# Nanobody design against dynein axonemal heavy chain 10-like isoform X1

Target sequence, from the *Dysidea avara* protein: MQLEDNLEGLFADLKRPPDTLEDLKFVLSVIANIRATSLTVELKYRDIRERYRTLVMYDVQVPEEELKLSDGLEQMWLDLFKEAKMVDHSLVTEEEVHNNNL

Starting nanobody, numbered sequentially along the chain: QVQLVESGGGLVQAGGSLRLSCAVSGRTFSTSFVGWFRQAPGKEREFVAGIDWSGGTTYVADSAKGRFTISRDNAKNSVYLQMDSLKPEDTALYYCAALPLYNPRTEPRPEIYVYWGQGTQVTVSS

Backbone model:
């Protein structure tokens, strides 16, 4: 599922150590992308989940793996969003320590 | 890993044309958006044009409307910027950039684009 692959990739991108200015800019851009798209992603995984629920309700055969994926998208997004907030907070804290030499 | 590689820049006379290419490799972007930005010396990086990878909807900045056309080739995983009626003020370093997650209400701000190419120089002589 393409949405799952994108979310997994972003999760990995958030974990890049901010060792250089370019690494820091990269991680901040990932956080910004996640924040800017949260409503659209939520609507998309809700739609996917409802489509699978409807198929099951009408006794259409659906592979169990696809059902598990559709049910897990919300938690995967919430985990990603939570991770983005944690990483953002740690980056701000590092900036505040640096700037406290003000 | 996602890689973006620009090509097609160069030197051209005013009124001329160039076609920039952006080859995208790595993950598929069924929900992504690819955009072109440019940066002239001493200026901020600005949005030029972009295309929704899945839906084909295009956006072109006001400064480029009627002169620039963006398109894609899904078979080659490439995005193209056709630049016609070039002006000296179009001289800049042109970057291809990608949004892994796309929201139609997303403003074309460079800070939310995650993957960037190295840039290709376009120089328009008067």

All structures and outcomes here are computed predictions, so real binding may differ.

## CDR3 and CDR1 against the target helices

The first variant makes the replacement L101N in CDR3, where the leucine rests against target L10, I34, T37, V41 and W77. Predicted affinity declines from the starting design, which remains the running best. The complex cannot be modelled with confidence, probably because a polar amide suits this largely hydrophobic patch poorly.

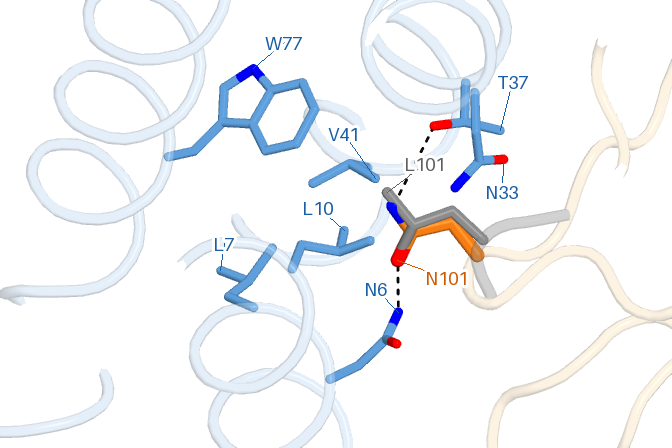
L101N near target L10, T37, V41 and W77, with the old side chain gray, the new one orange and the target's residues blue. Here and below, any dashes link polar atoms that lie close in one sampled model; only those that persist from model to model count as bonds in the text.

T31I replaces a CDR1 threonine that grazes target N6. The variant is predicted to bind far better and becomes the running best. The isoleucine only brushes target Q2 and N6, while binder L101 now also meets N6. Such light contact does not explain the size of the gain, so the effect may be indirect.

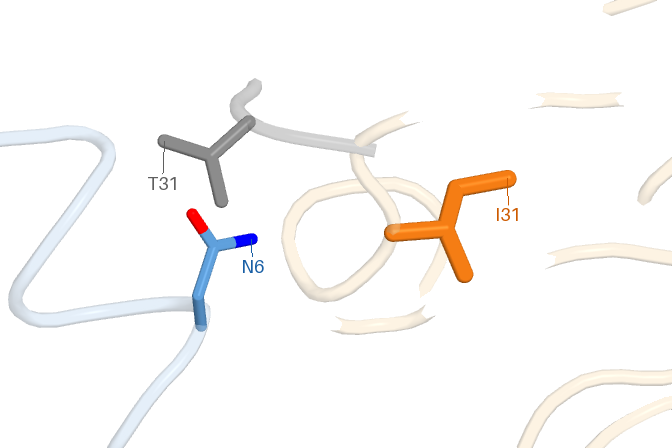
T31I beside target N6, with the two binders superimposed.

P100S and Y115N alter two CDR3 residues: the proline lies against target L10 and N33, and the tyrosine touches F26 and hydrogen-bonds to D13. Once they are introduced, predicted binding weakens, and both are dropped. The serine keeps L10, but the asparagine loses D13 and hardly reaches F26. Losing the aromatic ring or the rigid proline could be responsible.

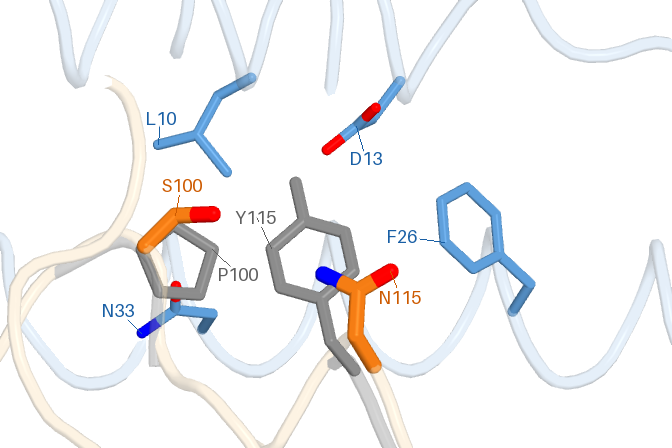
P100S and Y115N with target L10, D13, F26 and N33.

The next variant combines F29L, S32Q, L101N and I112T. Binder F29 contacts target Q2 and D5, S32 skims N6, L101 occupies the hydrophobic patch, and I112 leans on target A32. The set severely compromises predicted affinity and is discarded. No reliable complex emerges. L101N is the obvious suspect from its earlier showing, though the others may contribute.

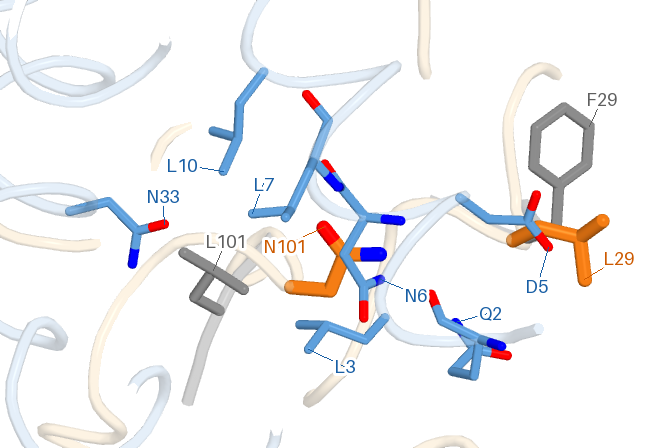
L101N and F29L, superimposed on the earlier complex, near target Q2, D5, N6 and L10.

P100Q alone replaces the proline beside target L10 and N33. The modelled grip is looser than before, so the proline stays. The glutamine keeps L10, hydrogen-bonds to D13, and bonds through its backbone to N6 and N33, but binder R27 loses its links to G9 and D13. The new bonds may not repay the loss of a ring that stiffens the loop.

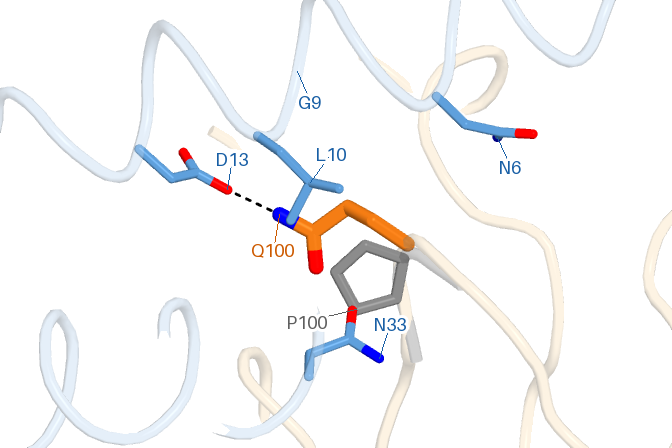
P100Q among target N6, L10, D13 and N33.

## Around target F26 and the N-terminal helix

F29S changes the CDR1 residue at target Q2 and D5, and V114P changes the CDR3 valine against target F26, S29 and V30. The pair is a predicted winner and becomes the running best. The serine preserves both contacts, suggesting that they need no aromatic ring. The proline keeps F26 and V30, and binder R27 trades its salt bridge with D13 for one with E8. Proline may steady CDR3, but neither replacement is tested alone.

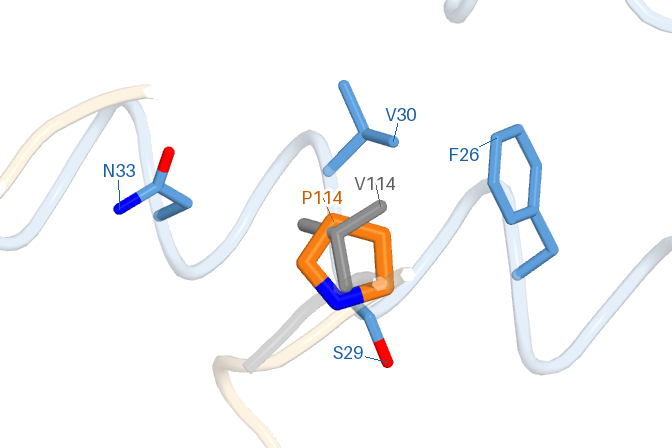
V114P beside target F26, S29, V30 and N33.

S30L, S32T, Y102E and P114I come together. Binder S30 makes a backbone hydrogen bond to target N6, S32 grazes N6, Y102 brushes T37 and T40, and P114 sits on F26 and V30. Predicted affinity falls steeply from the running best, which stands. The leucine loses the N6 bond, and the binder's R27 salt bridge and N103 bond to T40 disappear. These losses may outweigh the isoleucine's added contact with N33.

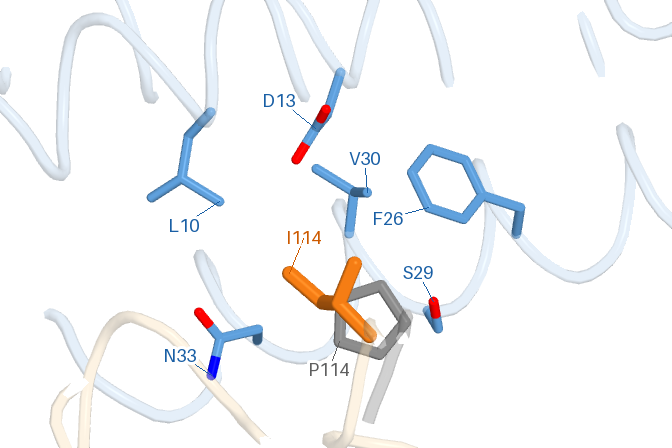
P114I near target F26, V30 and N33.

Another variant carries R27Y, S32T, L101I and N103W. Binder R27 pairs with target E8, S32 lies lightly on N6, L101 fills the hydrophobic patch, and N103 hydrogen-bonds to T40 and the A36 backbone. It is predicted to bind far worse than the running best and is set aside. Its placement is too uncertain to read contacts from. Removing a charge and an amide while reshaping the central leucine probably disturbs too much at once.

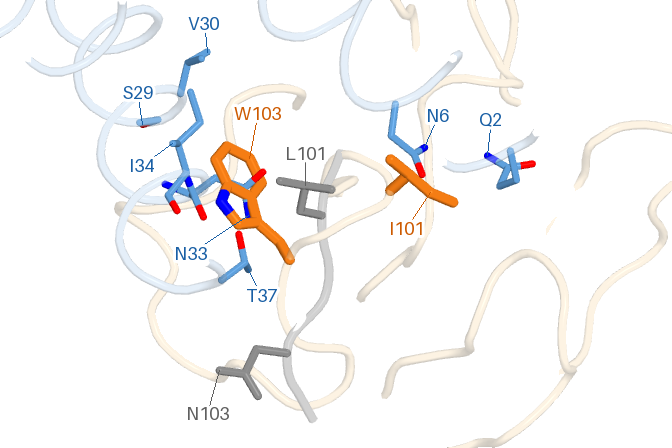
L101I and N103W, superimposed on the earlier complex, near target N6, N33, I34 and T37.

## The surface around target N6 and L10

P100Q returns with P108A. Binder P100 now rests only on target L10, and P108 has no lasting target contact. With both introduced, the binder is expected to be weaker, and neither is kept. The glutamine again bonds to N6, D13 and N33, the alanine makes no steady contact, and binder N103 loses its bond to T40. Removing two prolines may loosen CDR3.

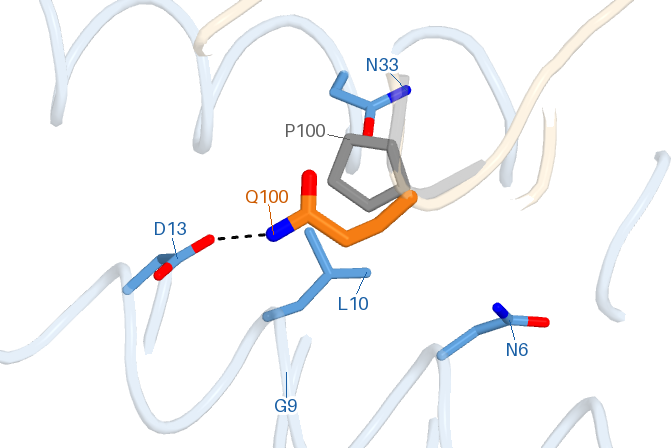
P100Q with target N6, G9, L10, D13 and N33.

P100Q is then tried alone on the same running best, again replacing the proline at target L10. It compromises predicted affinity and is not kept. The same hydrogen bonds form with no evident loss elsewhere, so the contacts do not explain the decline. It does show that this replacement is unfavorable here even without P108A.

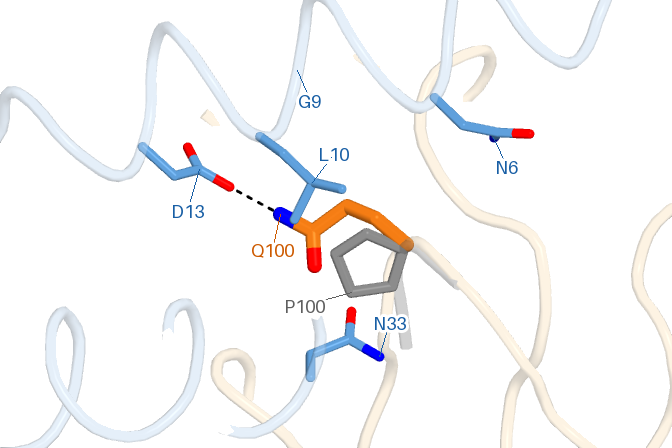
P100Q alongside target N6, L10, D13 and N33.

P100L and N103P replace the proline at target L10 and the asparagine bonded to A36 and T40. The predicted grip is far looser, and the running best holds. The leucine touches G9 and L10, while the new proline meets T37 but makes neither of the asparagine's bonds. That loss, or a backbone constraint in an unsuitable place, may account for the drop.

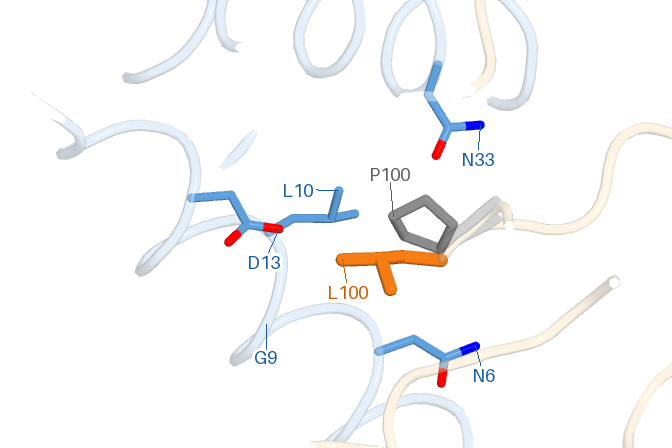
P100L near target N6, G9, L10 and N33.

S30F and Y113Q change the CDR1 serine bonded to target N6 and a CDR3 tyrosine that grazes target S29. The pair is a heavy loser in predicted binding and is dropped. The phenylalanine keeps the backbone bond and spreads over N6, G9 and L10, while the glutamine still only skims S29. Binder L101 loses W77 and N103 loses A36, suggesting that the added bulk may displace CDR3.

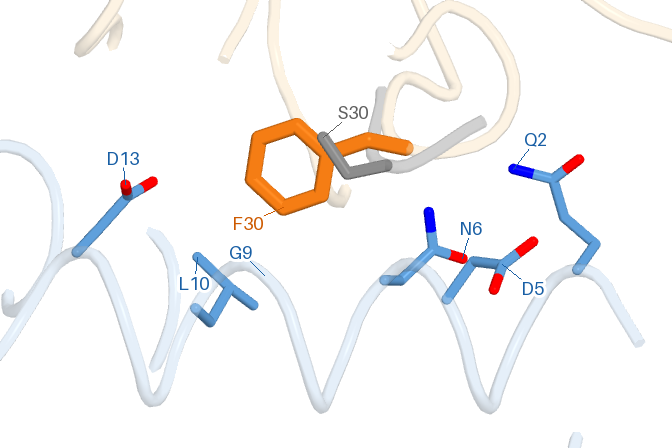
S30F beside target N6, G9 and L10.

S32A, L99P, P100Q and E107L are introduced together. Binder S32 and L99 lightly touch target N6 and N33 respectively, P100 rests on L10, and E107 has no steady contact. Predicted affinity improves, making this the running best. The glutamine holds N6, L10 and D13, while the other new residues add little direct contact. Binder I31 gains a backbone bond to N6, and T106 reaches A36. Perhaps P99 supplies the stiffness that earlier P100Q variants lacked, though no single replacement can be credited.

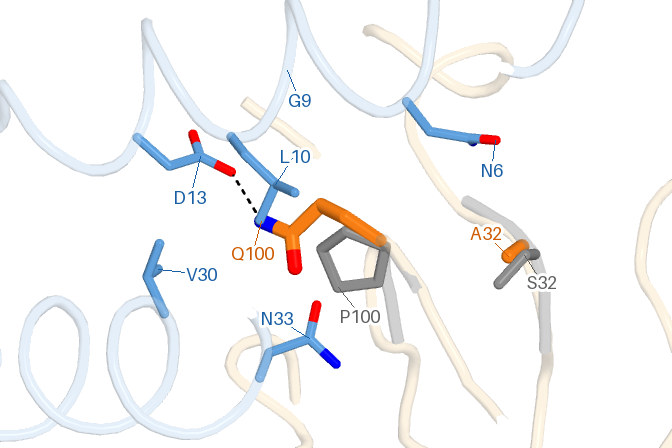
P100Q and S32A with target N6, L10, D13 and N33.

## The helix from target F26 to T40

N103I replaces the asparagine that hydrogen-bonds to target T40 and the A36 backbone. The variant is predicted to bind worse than the running best, so the asparagine stays. Isoleucine still touches T40 but forms neither bond. This site appears to reward a polar side chain over nonpolar contact alone.

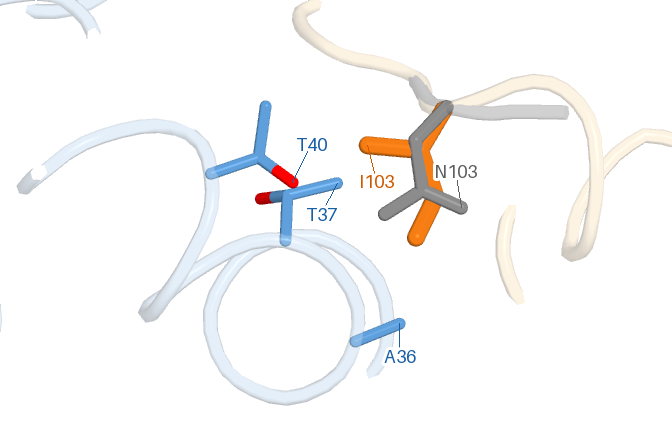
N103I near target A36, T37 and T40.

A32D, R109K, I112V and P114V form the next variant. Binder A32 grazes target N6 and R109 grazes A36. Binder I112 contacts target A32 and N33, and P114 covers target F26, S29 and V30. With these replacements, predicted binding becomes far weaker, and none is kept. The aspartate bonds to Q2 and N6 and pairs with K44, but the lysine loses steady contact, V112 loses N33 and V114 loses S29. Binder L101 also slips off V41, so the new polar contacts may come at the expense of overall fit.

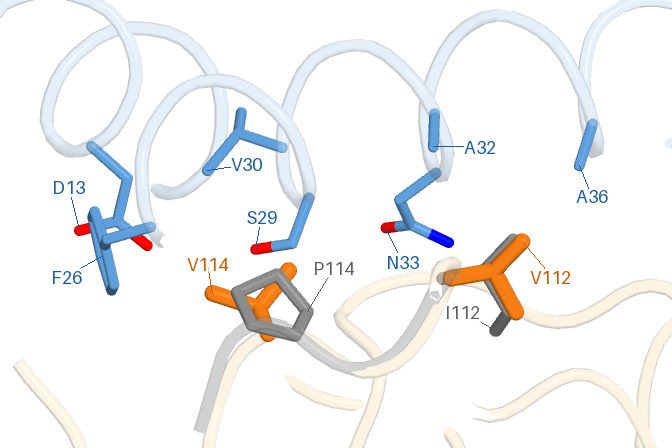
P114V and I112V with target F26, S29, V30, A32 and N33.

P114F alone replaces the proline on target F26, S29 and V30. It sharply compromises predicted affinity and is rejected. The phenylalanine keeps those contacts and extends to L10, D13 and N33, while binder I31 loses its bond to N6. The large ring may crowd the interface, and the loop gives up proline's rigidity.

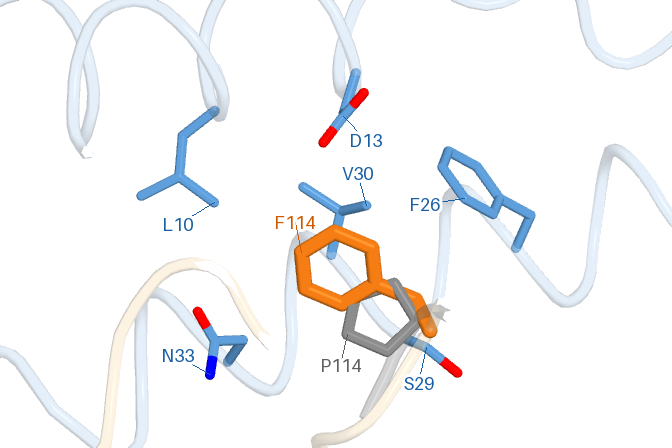
P114F among target L10, D13, F26, S29, V30 and N33.

## The interface as a whole

The best design overall carries F29S, T31I, S32A, L99P, P100Q, E107L and V114P. It is confidently modelled and predicted to bind far better than the starting nanobody.

Final sequence: QVQLVESGGGLVQAGGSLRLSCAVSGRTSSIAFVGWFRQAPGKEREFVAGIDWSGGTTYVADSAKGRFTISRDNAKNSVYLQMDSLKPEDTALYYCAAPQLYNPRTLPRPEIYPYWGQGTQVTVSS

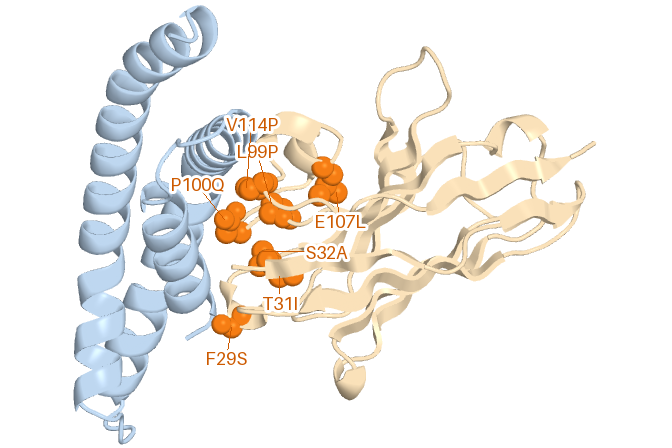
The whole final complex, with the target pale blue, the binder pale orange and the side chains that differ from the start as orange spheres.

The predictions favor a CDR3 with leucine at 101 in the patch formed by target L10, T37, V41 and W77, asparagine at 103 bonding to A36 and T40, and a compact proline at 114 on F26 and V30. Glutamine at 100 fares well only in the combination that includes P99. Binder I112 at target A32 and N33, and Y115 at D13 and F26, look worth keeping, though neither is tested alone.

In CDR1, isoleucine at 31 is the clearest single predicted gain. The favored design also has small residues at 29, 30 and 32 along target Q2, D5 and N6, and an arginine at 27 paired with E8.

The predictions argue against a polar amide at 101, loss of hydrogen bonding at 103, a large aromatic at 114 and, less certainly, bulk at 30. On this target, extra contacts alone are a poor guide to predicted affinity.